# Antibody mutations against an archaeal ribonuclease P protein

The target is ribonuclease P protein component 1 from a Euryarchaeota archaeon.

Target sequence: MSDIINLPWLSHEISITDSSDPGLIGISGKVINETRRTIEVRTRSSEIIIPKDIVTFTINSEREIVGSSVTQRPEDRIGRRYH

Starting antibody Fv, with each chain numbered sequentially: VH: EVQLQESGPGLVKPSQSLSLTCTVTGYSITEEGTWNWLRQLPGNKLEWMGYINYSGRTKYNPSLKRRISITRDTSKNQFFLQLNSVTTEDTATYYCARLNYNREDPDDYWGQGTSVTVSS VL: DIQMTQTTSSLSASLGDRVTISCRASQDIRDRLNWYQQKPDGTVKLLIYYTNNLQSGVPSRFSGSGSGTDYSLTISNLDQDDIATYFCQQFLTFPLTFGGGTKLEIK

Predicted complex (target, then binder):
């Protein structure tokens, strides 16, 4: 079974469900880039860079991911064992 | 149309717990959003108390952290405030609200408010 | 915590007037500022979000401006329906904090 945490996120829909930054809560759009510590999102009106370690989010409305647990480069995340 | 309505006792004795219910219609509390409690103290002092988000995670104002609990019943589409060990300083109008600060599509719905007096 | 200050607690003006309500933050809040209207019956409504964006259904005679620590709400062509208390609110960080309110009365 493929877990979304181990799949590529590029061009998929992201939704921010919680954050220590109130202005990030409810942001949604398409993932256009990912780095070790960030996710870049194209919203309806802009492109924003979101720090992974201050957000909880979903990809394609699947299970909630705690961003601080996925502070790896995309290639490392895809092969990594999470619990 | 999204509507929020507060309910609960209007009078609570000092040292007891204040318990309030917010009933939400027109939107599921398990869909996107934060479900907040706020209060207006004497002198127009609005205070954000905390929220429970649509996945059930909570965040509280540090000023209330040891006394506050926010919970929900998703089957009734309700969320709850419990404030323990109240004093007369907790006399206020209490609001429930859905808040979202997304700059593209802010969703902001408030209940009508319910007055709670803490008195012997 | 970020303190929000509205130094004018009460304001009286005539129908048709233009008024400006000021709000100051204790630190730079980078435009993360909302304006709320509270009617005399206690109902609360978002007017302006993110400093200068008009919420849907709010008349265009309301406008917001400012940056850094200093923000303003302007109401043009005052109407009887504008009798209310107006609050600024920051959302740069939790806890969310509000100004003390400015009560507007029509004389």
């Amino acid at each position: 079974m493929s877990d979304i945490i181990n799949l590529p996120w590029l061009s998929h829909e992201i939704s921010i469900t919680d954050s220590s930054d109130p202005g990030l809560i409810g942001i949604s759009g398409k993932v256009i880039n990912e780095t070790r510590r960030t996710i870049e999102v194209r919203t309806r009106s802009s492109e924003i860079i979101i720090p992974k370690d201050i957000v909880t989010f979903t990809i394609n409305s699947e299970r909630e991911i705690v961003g601080s647990s996925v502070t790896q480069r995309p290639e490392d995340r895809i092969g990594r064992r999470y619990h | 149309e999204v509507q929020l309505q507060e309910s609960g006792p209007g009078l609570v004795k000092p040292s007891q717990s204040l318990s309030l219910t917010c009933t939400v219609t027109g939107y599921s509390i398990t869909e996107e959003g934060t479900w907040n409690w706020l209060r207006q103290l004497p002198g127009n002092k609005l205070e954000w108390m905390g929220y429970i988000n649509y996945s059930g995670r909570t965040k509280y104002n540090p000023s209330l952290k040891r006394r506050i609990s926010i919970t929900r019943d998703t089957s009734k589409n309700q969320f709850f405030l419990q404030l323990n060990s109240v004093t007369t300083e907790d006399t206020a109008t209490y609001y429930c609200a859905r808040l979202n600060y997304n700059r593209e599509d802010p969703d902001d719905y408030w209940g009508q408010g319910t007055s709670v007096t803490v008195s012997s | 915590d970020i303190q929000m200050t509205q130094t004018t607690s009460s304001l009286s003006a005539s129908l048709g007037d233009r008024v400006t309500i000021s709000c100051r933050a204790s630190q730079d809040i980078r435009d993360r500022l909302n304006w709320y209207q509270q009617k005399p019956d206690g109902t609360v409504k978002l007017l302006i979000y993110y400093t200068n964006n008009l919420q849907s259904g709010v008349p265009s005679r309301f406008s917001g401006s400012g940056s850094g620590t200093d923000y303003s709400l302007t109401i043009s062509n005052l109407d009887q329906d504008d009798i209310a208390t107006y609050f600024c609110q920051q959302f740069l960080t939790f806890p969310l904090t509000f100004g003390g309110g400015t009560k507007l009365e029509i004389k």

All structures and binding effects described here are computed predictions, not experimental measurements.

## The CDR3 loops

What happens when the starting design, our first reference, receives VH Y101P/VL F91D? Predicted affinity falls sharply. In the reference, VH Tyr101 rests against target Pro22 and VL Phe91 against target Gly23. The variant cannot be placed reliably on the target. Losing both aromatic rings may strip this patch of its cover, although proline could also distort the loop.

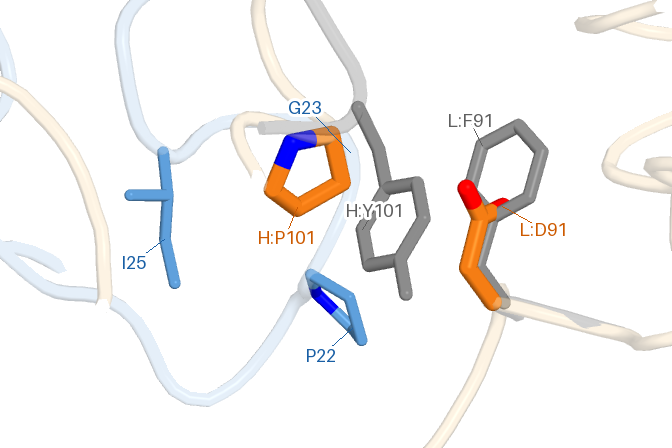
VH Y101P/VL F91D is overlaid on the earlier pose near target Pro22, Gly23 and Ile25, with old side chains gray, new ones orange and target residues blue. Here and below, any dashes link polar atoms that lie close in one sampled model; the discussion ignores those that don't recur across predictions.

How does VH E104W/VL T93S fare? The predicted effect is strongly negative. VH Glu104 hydrogen-bonds to target Thr43 and Ser45 and to the backbone of Arg44 and Ser45, whereas VL Thr93 only grazes target Pro22. No dependable pose emerges. The likelier cause is tryptophan, which cannot accept hydrogen bonds as a carboxylate does.

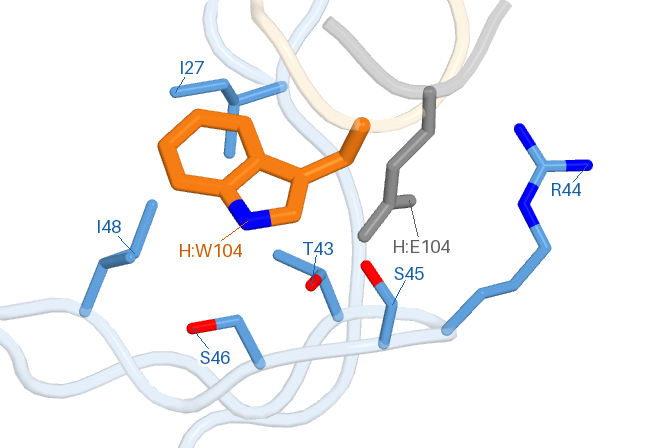
VH E104W is shown with target Ile27, Thr43, Arg44, Ser45, Ser46 and Ile48.

## CDR-H2 and CDR-L3

What does VH N53T do? It is expected to enhance affinity, and the variant becomes the reference. VH Asn53 hydrogen-bonds to target Asp18 and the Thr17 backbone; threonine gives up both bonds and simply lies against Asp18. VH Arg57 now also leans on that aspartate, and the VH Glu104 backbone gains a hydrogen bond to target Arg44. A better overall fit may outweigh the lost bonds.

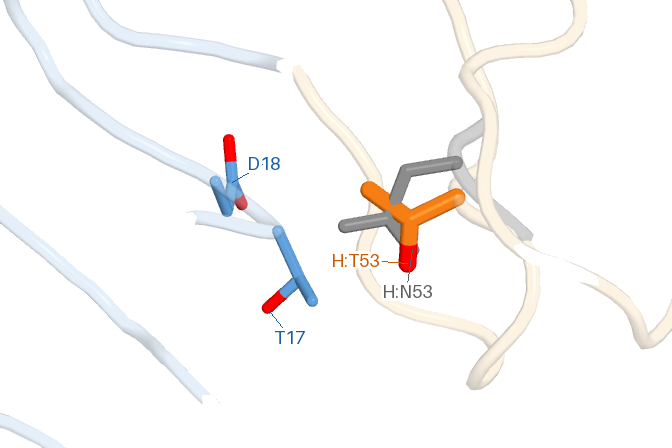
VH N53T is shown beside target Thr17 and Asp18.

What follows from VL L92P? Predicted binding is much weaker. Leucine and proline both make only glancing contact with target Asp21 and Pro22, so the contacts do not explain the loss. Proline restricts the backbone and lacks an amide hydrogen, which might disturb CDR-L3.

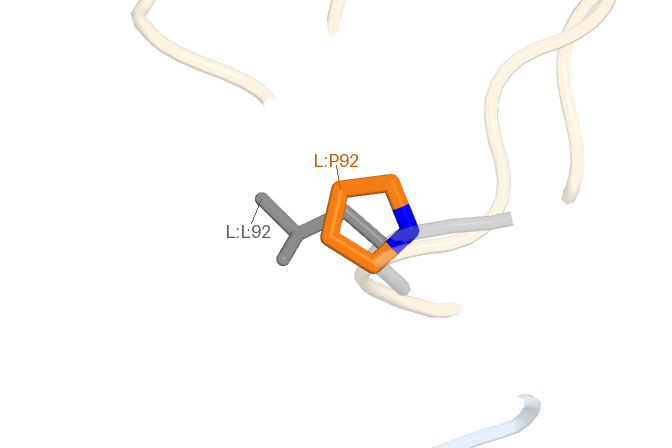
VL L92P is shown with no target residue near enough to be drawn.

What about VH Y51V/VL F94P? The pair is predicted to be very harmful. VH Tyr51 hydrogen-bonds to target Asp18 and lies against both Asp18 and Ile25, while VL Phe94 covers target Ser20, Pro22 and Ile25. The variant's binding mode is uncertain. Both replacements are smaller and valine has no hydroxyl, so either mutation could be responsible.

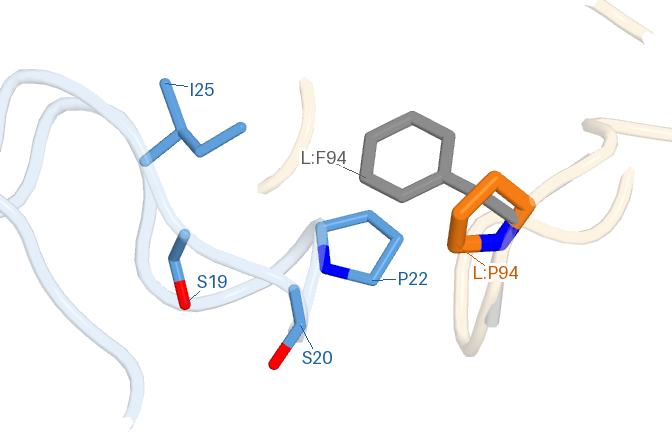
VL F94P is overlaid on the earlier pose with target Ser19, Ser20, Pro22 and Ile25.

How does VH T53I/VL F94D compare with the reference? Predicted affinity drops steeply, and again no reliable complex is obtained. Isoleucine puts a larger nonpolar group where VH Thr53 meets target Asp18. Aspartate puts a charge where VL Phe94 meets the nonpolar target Pro22 and Ile25. Both are plausible mismatches, and their effects cannot be separated.

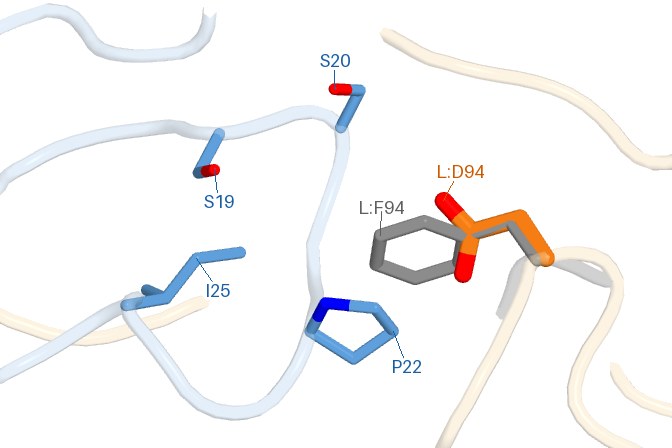
VL F94D is overlaid on the earlier pose with target Ser19, Ser20, Pro22 and Ile25.

What is the effect of VH Y101T/VL F94W? Predicted affinity is about the same, so the reference stays. VH Thr101 keeps the contact with target Pro22 and adds a hydrogen bond to its backbone. VL Trp94 covers the same residues as phenylalanine and bonds to the target Ser19 backbone. These gains may be offset elsewhere, as VH Thr53 loses target Asp18 and VH Glu104 loses its bond to the target Ser45 backbone.

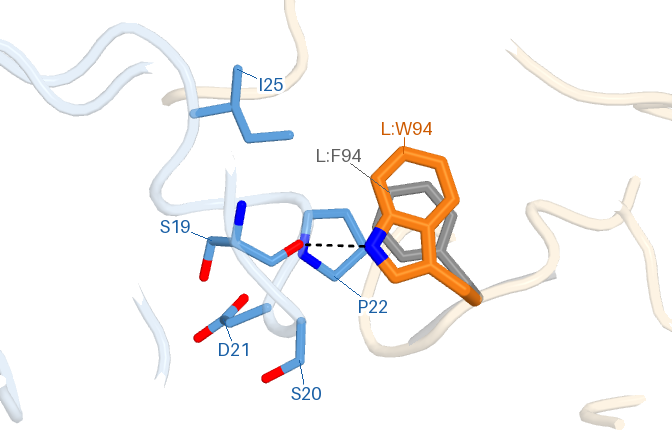
VL F94W is shown with target Ser19, Ser20, Asp21, Pro22 and Ile25.

## Around target Asp18, Pro22 and Glu64

What does VH K59R/Y101W change? Predicted binding is stronger, and this variant becomes the reference. VH Lys59 hardly reaches the target, but arginine, with its broad guanidinium group, forms a salt bridge with target Asp18 and a hydrogen bond to the Ser19 backbone. VH Trp101 extends the contact with target Pro22 to Ile25. Either mutation could contribute. Meanwhile VH Glu32 trades its bond to target Ser15 for contact with Gly26, and VL Phe91 eases away from target Gly23.

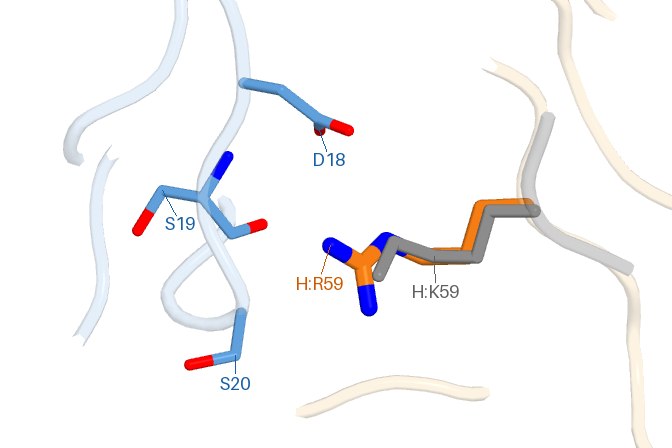
VH K59R is shown with target Asp18, Ser19 and Ser20.

Where does VH R59M/W101F lead? It is expected to reduce affinity. Uncharged VH Met59 loses both the salt bridge to target Asp18 and the hydrogen bond to Ser19, which it now only brushes. VH Phe101 holds target Pro22 but no longer reaches Ile25. Both recently gained sets of contacts disappear, so this pair alone cannot tell us which matters more.

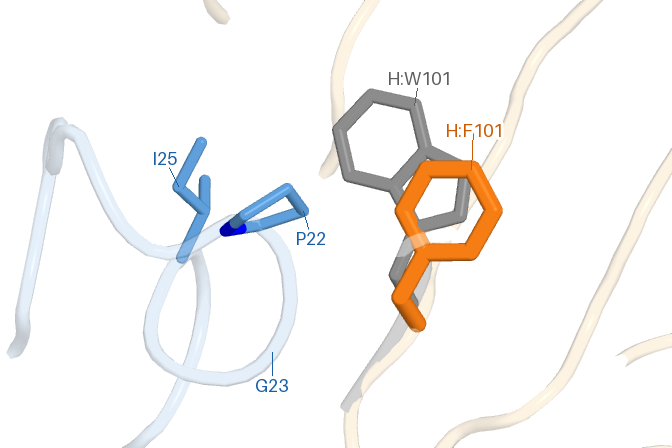
VH W101F is shown with target Pro22, Gly23 and Ile25.

How does VH S55F/D108A perform? Predicted affinity rises, and both mutations are carried into the new reference. VH Ser55 offers a hydrogen bond to target Glu64, whereas phenylalanine spreads across target Thr17, Thr58 and Glu64. Threonine methyl groups and the carbon stem of glutamate can provide a good surface for a ring. VH position 108 has no persistent target contact as either residue, though an indirect contribution remains possible.

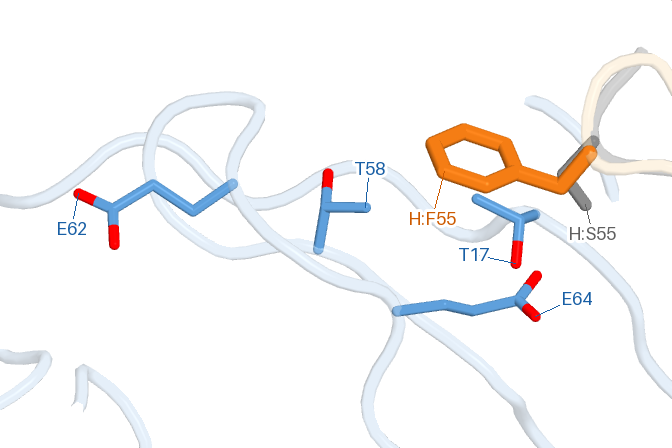
VH S55F is shown with target Thr17, Thr58, Glu62 and Glu64.

## Beside target Gly26

What does VH N102D do? The predicted effect is strongly negative. In the reference, VH Asn102 hydrogen-bonds to the target Ile25 backbone and sits against Ile27; aspartate only skims this stretch. VH Glu104 also loses its packing against target Thr43 and its backbone bond to Arg44. The two side chains are similar in size, so the likely problem is replacing an amide that can donate hydrogen bonds with a charged group that cannot.

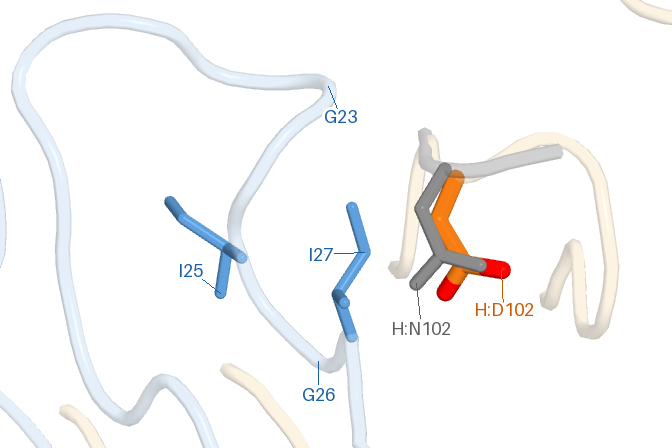
VH N102D is shown with target Gly23, Ile25, Gly26 and Ile27.

And VH E32P? It is predicted to be harmless, with no real gain either, and is not kept. VH Glu32 touches target Gly26, while proline makes no lasting contact. That interaction apparently contributes little, and this part of CDR-H1 seems able to accommodate proline.

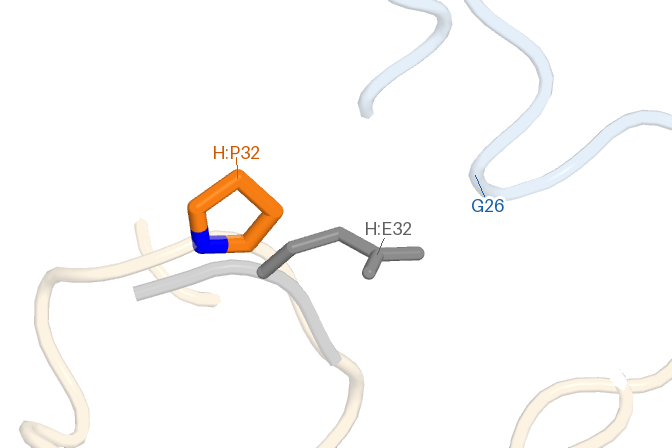
VH E32P is shown near target Gly26.

## Aromatic positions across the CDRs

What results from VH F55G/VL F94W? Predicted binding is weaker. VH Gly55 gives up the ring's coverage of target Thr17 and Thr58 and scarcely meets Glu64. VL Trp94 keeps its packing and adds hydrogen bonds to the backbone of target Ser19 and Ser20, but VH Trp101 loses target Ile25. Since VL F94W appeared earlier in a neutral pair, removing VH Phe55 is the likelier cause.

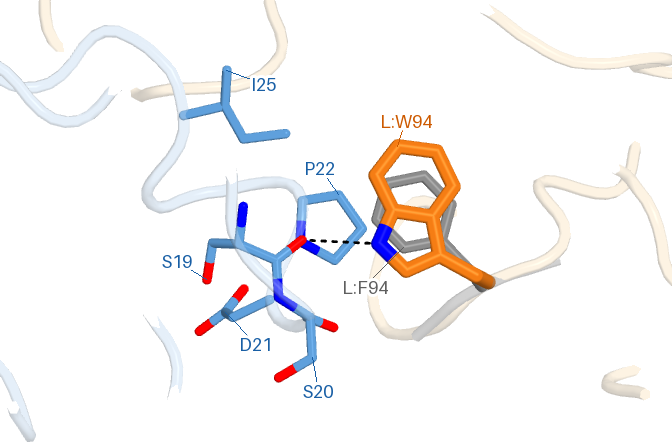
VL F94W is shown beside target Ser19, Ser20, Asp21, Pro22 and Ile25.

How does VH Y51K/R59S fare? Predicted affinity falls. VH Lys51 forms a salt bridge with target Asp18, but lacks tyrosine's packing against Asp18 and Ile25. VH Ser59 loses arginine's salt bridge and backbone bond, and VL Phe94 slips off target Ser20. Moving the positive charge apparently cannot replace what the ring and the guanidinium group provide together.

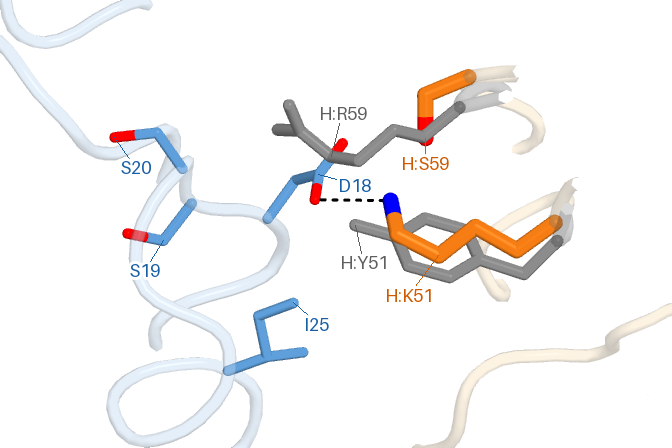
VH Y51K/R59S is shown with target Asp18, Ser19, Ser20 and Ile25.

What happens with VH E32G/W101F? Predicted affinity is essentially unchanged, and the reference stays. VH Gly32 loses contact with target Gly26, and VH Phe101 keeps target Pro22 while losing Ile25. Unless the mutations offset each other, tryptophan's extra reach is dispensable. This suggests that the earlier loss with VH R59M/W101F comes mainly from removing the arginine.

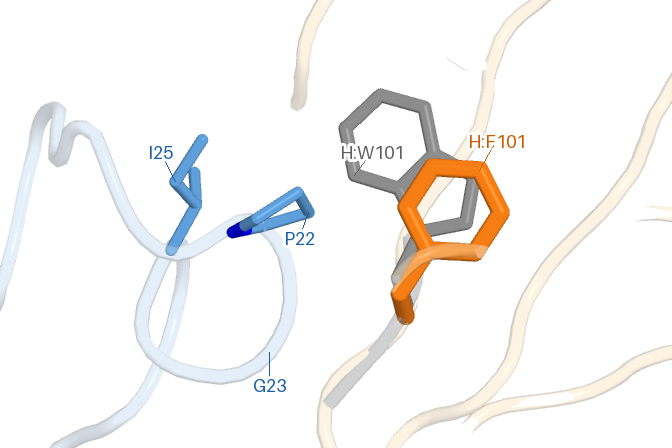
VH W101F is shown beside target Pro22, Gly23 and Ile25.

What is the outcome of VH Y54G/N100D? The pair is expected to reduce affinity. Glycine removes the VH Tyr54 ring from target Thr17, while VH position 100 stays at the fringe of target Ile25 and becomes negatively charged. The VH Glu104 backbone also loses its bond to target Arg44. New hydrogen bonds from VH Glu32 to target Ser15 and Thr58 seem insufficient to compensate. The lost ring is a plausible cause, but so is the added charge.

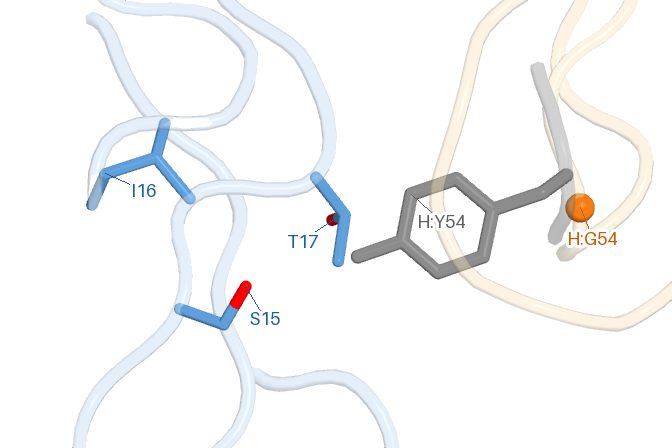
VH Y54G is shown with target Ser15, Ile16 and Thr17.

What does VL F91Y do? The predicted effect is neutral, and the mutation is not adopted. Both rings make only light contact with target Pro22 and Gly23, and the added hydroxyl finds no hydrogen-bond partner on the target.

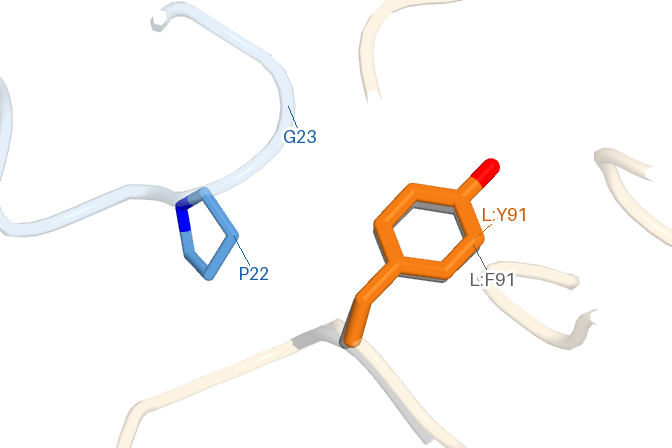
VL F91Y is shown with target Pro22 and Gly23.

## What this target wants

The best design carries VH N53T/S55F/K59R/Y101W/D108A with VL unchanged. Its modelled interface is confident, and its predicted binding is much stronger than that of the starting design.

Final sequence: VH: EVQLQESGPGLVKPSQSLSLTCTVTGYSITEEGTWNWLRQLPGNKLEWMGYITYFGRTRYNPSLKRRISITRDTSKNQFFLQLNSVTTEDTATYYCARLNWNREDPDAYWGQGTSVTVSS VL: DIQMTQTTSSLSASLGDRVTISCRASQDIRDRLNWYQQKPDGTVKLLIYYTNNLQSGVPSRFSGSGSGTDYSLTISNLDQDDIATYFCQQFLTFPLTFGGGTKLEIK

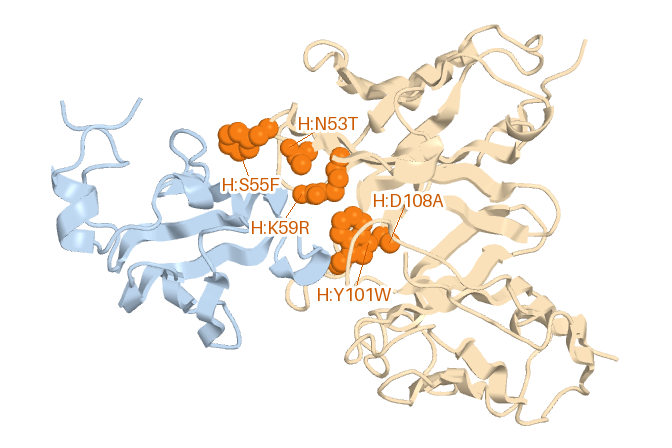
The final complex is shown with the target pale blue, the binder pale orange and side chains that differ from the start as orange spheres.

Around target Asp18, the predictions favor tyrosine at VH 51, a compact threonine at VH 53 and arginine at VH 59. On the neighboring surface of target Thr17, Thr58 and Glu64, they favor aromatic rings at VH 54 and 55, with the unvaried VH Arg57 pairing with Glu64. Much of this evidence comes from paired mutations, so individual contributions remain uncertain.

Target Pro22 and Ile25 appear to want nonpolar cover, supplied by VL Phe94, VL Leu96 and VH Trp101. An aromatic ring is favored at VL 94, while VH 101 seems more accommodating, with phenylalanine and threonine each appearing in a neutral pair. Further along CDR-H3, the predictions favor a neutral amide at VH 102 for the target backbone and glutamate at VH 104 for target Thr43, Arg44 and Ser45. VH 32 tolerates change, and VL 91 accepts tyrosine.

The predictions argue most directly against aspartate at VH 102 and proline at VL 92. They also discourage proline at VH 101 or VL 94, aspartate at VL 91 or 94, tryptophan at VH 104, and stripping the rings from CDR-H2. Extra hydrogen bonds alone do not ensure higher predicted affinity, especially when they come with a loss of packing.